Antibody Fv variants against a fungal peptidylprolyl isomerase

A tryptophan on a helix marks this site on a fungal peptidylprolyl isomerase, where it forms an aromatic pocket with tyrosines and phenylalanines, bordered by loops. The binder is an antibody Fv. All structures and rankings here are computed predictions about the interface, and none has been tested by experiment.

Target sequence: MFRRTIPLGSLRISSHQTLLTRRFHASAFNMGVTKETIKAGDGVNFPKKGDSVTMHYVGTFTKDGGKFDSSRDRGQPFVTKIGVGQVIKGWDEGVPQMSLGEKAKLFITYDYAYGERGHPAGIPPKADLTFEVELLKIN

Starting Fv: VH: QVQLVQSGAEVKKPGASVKVSCKAFGYTFTNYYIHWVRQAPGQGLEWVGWISLKSGKTNYAQKFQGRVTMTRDTSISTAYMELSRLRSDDTAVYYCARSSTEPLGPLYLDYWGQGTMVTVSS VL: DIQMTQSPSSVSASVGDRVTIACRASQSVNYALNWYQQRPGKAPQLLIYAASILESGVPSRFSGSGSGTDFTLTINSLQPEDFATYYCQQSDAYPFTFGGGTKLEIK

The predicted pose of the binder on its target:
Amino acid sequence: MFRRTIPLGSLRISSHQTLLTRRFHASAFNMGVTKETIKAGDGVNFPKKGDSVTMHYVGTFTKDGGKFDSSRDRGQPFVTKIGVGQVIKGWDEGVPQMSLGEKAKLFITYDYAYGERGHPAGIPPKADLTFEVELLKIN
Amino acid sequence: QVQLVQSGAEVKKPGASVKVSCKAFGYTFTNYYIHWVRQAPGQGLEWVGWISLKSGKTNYAQKFQGRVTMTRDTSISTAYMELSRLRSDDTAVYYCARSSTEPLGPLYLDYWGQGTMVTVSS
Amino acid sequence: DIQMTQSPSSVSASVGDRVTIACRASQSVNYALNWYQQRPGKAPQLLIYAASILESGVPSRFSGSGSGTDFTLTINSLQPEDFATYYCQQSDAYPFTFGGGTKLEIK
């Protein structure tokens, strides 16, 4: 449950369980974006800060699954620079974790999306977002 | 080459209406918003609103609500802004400008029309 | 409405100078801050979006910085063609609002 200083007397046979618990808690508390891989990429080519990425995406509200945007519906891939504030923080941090050809879901809390105010293009305040994304090209 | 070409200058009397057109070239018309921004002589820029070229949905600054109507004709890639019950302080250059509809980053006005002068004189 | 305050309202500078223009929002606009250049008698043109990203074709002597409420446009090594009025604009909340403009005059 909560991270505690490991008692000296209790660790001798459960150190691997203690380590897993620490990793889980730390990871969960630090995540404004989490990535779930749907299709593996090449595992070697990852976007760097300032790279141009070509993506397909489908954006949905995490609360109810309602679609708010889709590059697939427009019939055009989306092109952006990554890591430079051109897109939401959840993309700037999540997309660099994807390798070329990867398809993934990004689960983004609202503070890594459009925050307390939302977005003028139809995102309400405090909206957690899920993106199904595909990294088609780097540069 | 993205280009927005607007209709010509208009002179109107108070109480009349004006309709300005904005024809788009060089891109997929329906993937964008068209915004309207006005500039009174010697003054700054004022956002009037936008229209979604795909759906026809509009968003107007509250100041213009009830007096402005934005429409589009997708068959000729043209957006329109009509402003009714004109008064002398509506004298301005009216610009159309486009933005993406993509909410992934902030909206910005990347291409502008040449502007349409509307003069309202008593 | 989010008020955008630009300073200075005008500045006179020589070719080669470094010019800085400030823009302040009455409440946070995060990074949703854009800069436009308007030459006399012409439509505005986008220079910078998302506070710091140069639009394609904009010379590298232009740069933008800031987030939240305080933003800066910088022109390094001012050129004669930079004579214009510069506007900031927030696009975080409706209605979108512009700063009052900064007129840059070349000596």

Binder residues are labelled HC (heavy chain) or LC (light chain), and unlabelled residues belong to the target. Numbering runs sequentially along each chain. Each candidate is made from, and compared with, the parent, meaning the best design so far.

At the start, CDR-H3 places HC Leu104 against Trp91 in the pocket, while HC Glu102 forms a salt bridge with Arg74. The light chain meets the loops around Gly85, Gln86, Arg117 and Pro120.

LC Tyr94Asn, in CDR-L3, ranks better than the starting design and becomes the parent. Like the tyrosine, the asparagine rests against Pro120 and hydrogen-bonds to its backbone, so a small amide can do the ring's job. Nearby, LC Gln27 gains a hydrogen bond to Arg117. The smaller side chain may let the light chain settle more comfortably on this target loop.

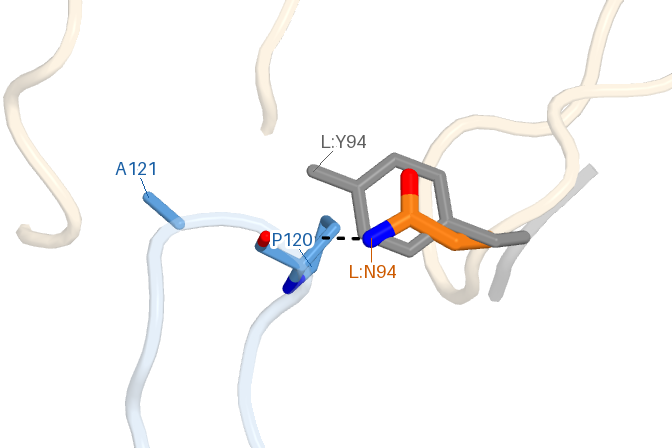
LC Tyr94Asn beside Pro120 and Ala121, with the old side chain in gray, the new one in orange and target residues in blue. Each close-up shows one of several predicted models, with close polar atoms joined by dashes; the description keeps to bonds found in a majority of the models.

LC Ile53Leu, in CDR-L2, ranks about level with the parent and is not kept. Both isomers lie against Gln86, which seems indifferent to where the side chain branches.

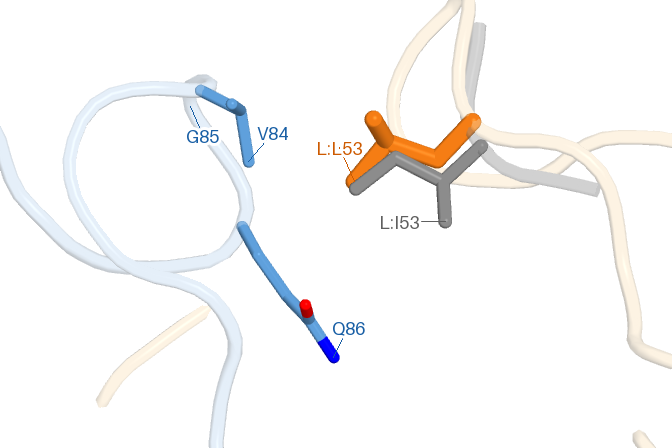
LC Ile53Leu with target residues Val84, Gly85 and Gln86.

LC Asp92Asn + LC Phe96Arg, both in CDR-L3, ranks far worse. In the parent, the aspartate forms a salt bridge with Arg117 and the phenylalanine covers Pro120. The candidate cannot be placed reliably on the target, so its contacts are unknown. Removing a negative charge and adding a positive one near Arg117 is plausibly unfavorable, as is losing the ring, but this pair does not separate the effects of its substitutions.

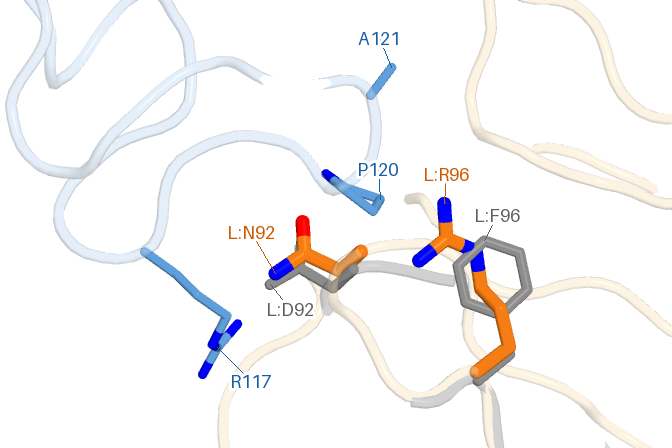
LC Asp92Asn + LC Phe96Arg laid onto the parent's pose, with Arg117, Pro120 and Ala121.

LC Phe96Thr also ranks far worse, and again the prediction reaches no trustworthy arrangement. Here LC Asp92 is intact, so replacing the phenylalanine is enough to do the damage. Aromatic faces pair well with proline rings, and threonine is probably too short to supply a similar surface for Pro120.

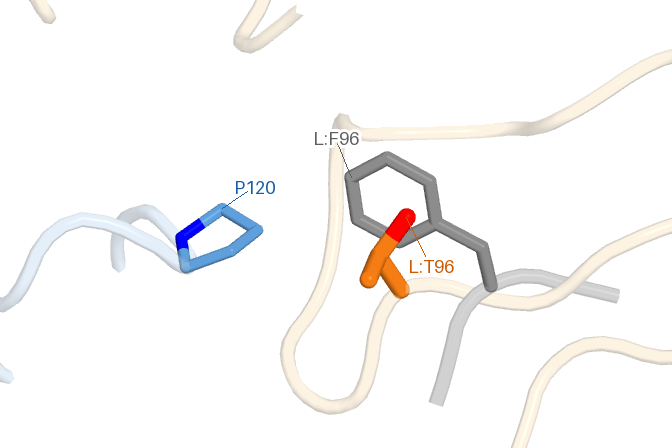
LC Phe96Thr next to the target's Pro120.

With LC Ser28Ala, in CDR-L1, the ranking is essentially unchanged and the parent stays. This position hydrogen-bonds to Arg117 through its backbone, and alanine keeps that bond, which likely explains why the hydroxyl is dispensable.

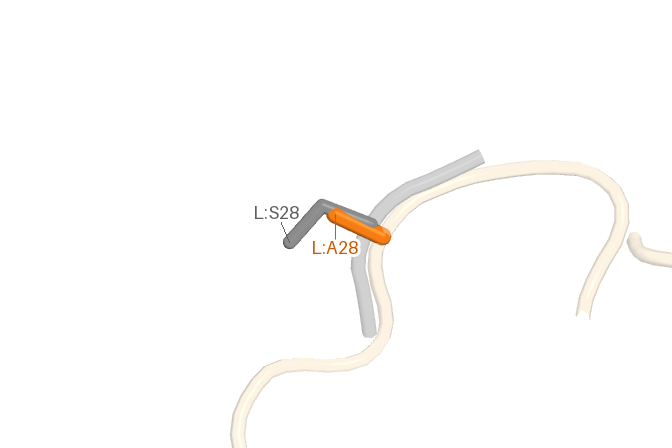
LC Ser28Ala, with no target residue near enough to be drawn.

LC Phe96Asp ranks far worse and yields no dependable model of the complex. A short, charged side chain that prefers water replaces the ring against Pro120. Together with the threonine and arginine candidates, this points to loss of the nonpolar ring as the shared problem, whatever the charge of its replacement.

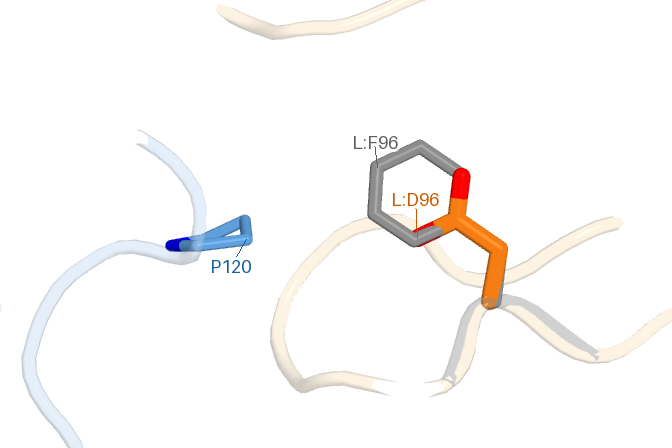
LC Phe96Asp superimposed on the parent's pose beside Pro120.

LC Tyr31Lys, in CDR-L1, ranks about the same as the parent and is set aside. The tyrosine lies on Gly85 and hydrogen-bonds to the backbone of Val87, whereas the lysine finds no lasting partner. Across the interface, HC Asn31 gains a hydrogen bond to the backbone of Arg74. That gain may offset the loss, or the tyrosine's contacts may simply be worth little.

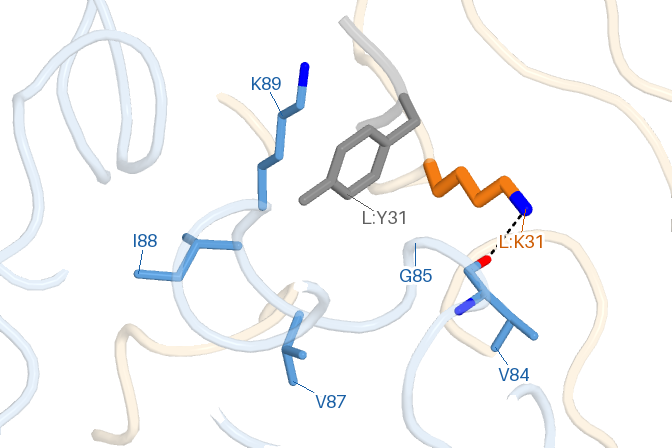
LC Tyr31Lys near Val84, Gly85, Val87, Ile88 and Lys89.

At the tip of CDR-H3, HC Leu104Tyr ranks worse. The leucine nestles among Tyr57, Phe78, Trp91 and Phe131, while its backbone hydrogen-bonds to Tyr114 and to the backbone of Ile88. The tyrosine instead lies against Phe68, Asp69, Tyr114, His119, Ala121 and Ile123, with its backbone bonded to Tyr114 and His119. The longer, rigid, hydroxyl-tipped side chain apparently does not fit the leucine's place, and its new contacts do not make up for leaving it.

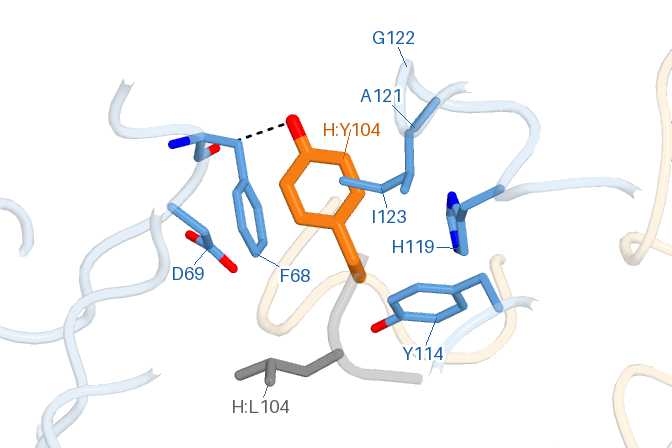
HC Leu104Tyr with the parent laid onto the new pose, showing Phe68, Asp69, Tyr114, His119 and Ile123.

HC Pro106Thr, further along CDR-H3, makes little difference to the ranking and is not carried forward. The proline only grazes Gln86, and the threonine has no consistent contact. HC Pro103 picks up Ala121, and HC Leu104 trades its backbone hydrogen bond with Ile88 for packing against that residue. The loop seems to adjust at little net cost.

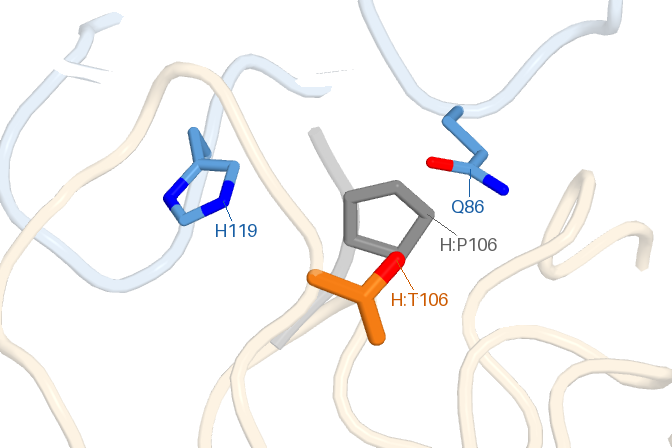
HC Pro106Thr with Gln86 and His119 of the target.

HC Gly105Gln, in the same loop, roughly ties with the parent, which is retained. The backbone hydrogen bond to His119 survives, and the new side chain reaches Phe78. HC Leu104 gains contact with Ile88, while LC Ala93 loses contact with Arg117. There is evidently room for a side chain here, though glutamine brings no net benefit.

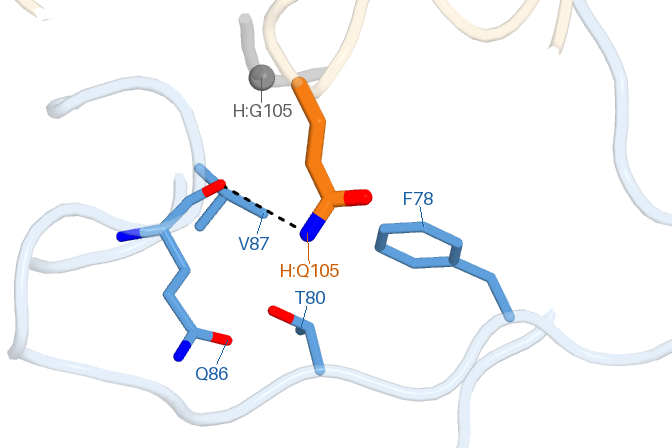
HC Gly105Gln among Phe78, Thr80, Gln86 and Val87.

The candidate with LC Tyr31Trp ranks worse. The tryptophan only brushes Gly85 and lacks the tyrosine's hydrogen bond to the Val87 backbone. Since lysine gives up the tyrosine's contacts without a penalty, their loss is an incomplete explanation. The bulky indole may be harder to accommodate beside this loop than a flexible chain.

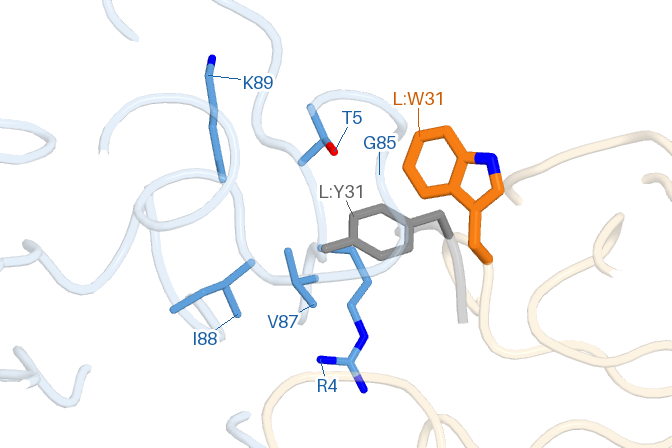
LC Tyr31Trp with Gly85, Val87, Ile88 and Lys89, along with Arg4 and Thr5.

HC Pro103Lys, in CDR-H3, ranks far better and becomes the parent. The lysine keeps the proline's packing against Phe68, Asp69 and Ile123 and its backbone hydrogen bond to Tyr114. It exchanges contact with His119 for Ala121, and its backbone now also bonds to Asp69. Elsewhere, HC Trp50 meets Ala121 and the HC Gly105 backbone bonds to Tyr114, while packing is lost between HC Glu102 and Arg74 and between LC Asn94 and Pro120.

Proline has no backbone NH and restricts a loop's shape, so replacing it plausibly supplies a donor for Asp69 and lets the loop seat better. The positive charge may also suit the nearby aspartate, although no salt bridge is modelled.

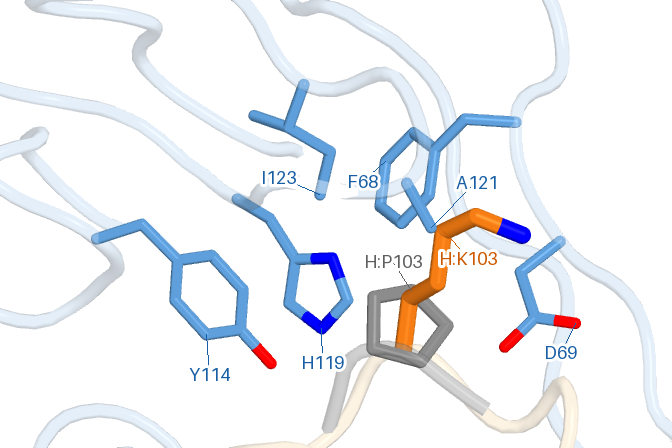
HC Pro103Lys surrounded by Phe68, Asp69, Tyr114, His119, Ala121 and Ile123.

HC Leu107Met + LC Tyr31Arg ranks better, and both substitutions pass into the parent. In CDR-H3, the methionine keeps the leucine's contact with His119 and extends to Ala121, as suits a longer, more flexible nonpolar chain. In CDR-L1, the tyrosine has no stable contact by this stage, and the arginine just skims Val84 and Gly85. HC Gly105 loses its backbone bond to His119. Either substitution could account for the gain, since neither is tested alone.

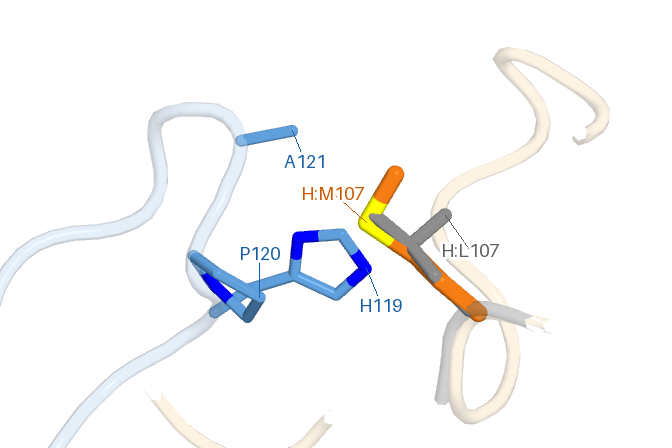
HC Leu107Met beside His119, Pro120 and Ala121.

HC Asn31Tyr, in CDR-H1, leaves the ranking about where it is and is not adopted. Both residues lean on Arg74, and the tyrosine adds a hydrogen bond to its backbone. HC Lys103 also gains contact with His119, and LC Ile53 with Gly85. The contacts do not explain why these additions bring no improvement.

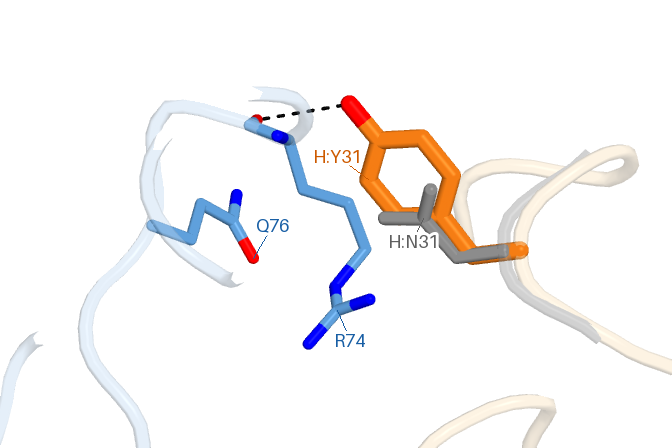
HC Asn31Tyr with target residues Arg74 and Gln76.

The best design overall carries HC Pro103Lys + HC Leu107Met + LC Tyr31Arg + LC Tyr94Asn. It ranks far better than the start, and its interface is predicted with confidence.

Final Fv: VH: QVQLVQSGAEVKKPGASVKVSCKAFGYTFTNYYIHWVRQAPGQGLEWVGWISLKSGKTNYAQKFQGRVTMTRDTSISTAYMELSRLRSDDTAVYYCARSSTEKLGPMYLDYWGQGTMVTVSS VL: DIQMTQSPSSVSASVGDRVTIACRASQSVNRALNWYQQRPGKAPQLLIYAASILESGVPSRFSGSGSGTDFTLTINSLQPEDFATYYCQQSDANPFTFGGGTKLEIK

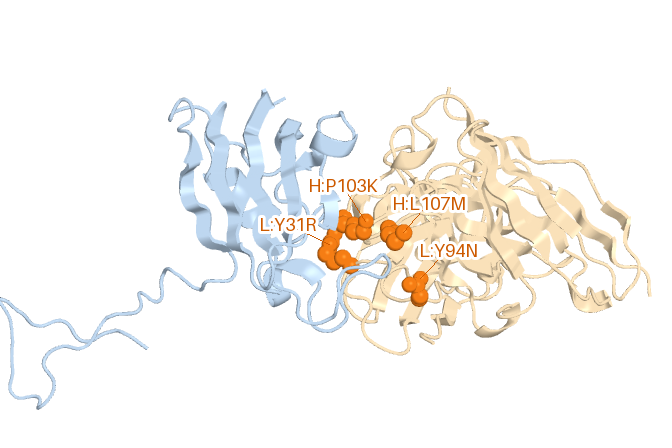
The whole final complex, with the target in pale blue, the binder in pale orange and side chains that differ from the start as orange spheres.

Against this target, the predictions favor a CDR-H3 that places an aliphatic side chain, HC Leu104, among Tyr57, Phe78, Trp91 and Phe131, and offers backbone hydrogen bonds to Asp69, Ile88 and Tyr114. Lysine is strongly preferred to proline at HC 103, perhaps for its free NH. An acidic HC Glu102 pairs with Arg74, and HC Met107 covers His119 and Ala121, though its benefit is seen only together with LC Arg31.

On the light chain, they favor an aromatic ring at LC 96 against Pro120 and a small hydrogen-bonding amide at LC 94. The LC Asp92 salt bridge to Arg117 looks worth keeping, although its contribution is not isolated. LC 28, LC 53, HC 31, HC 105 and HC 106 tolerate the substitutions tried without improving. The changes to avoid are polar or charged replacements for LC Phe96, tyrosine at HC 104 and tryptophan at LC 31.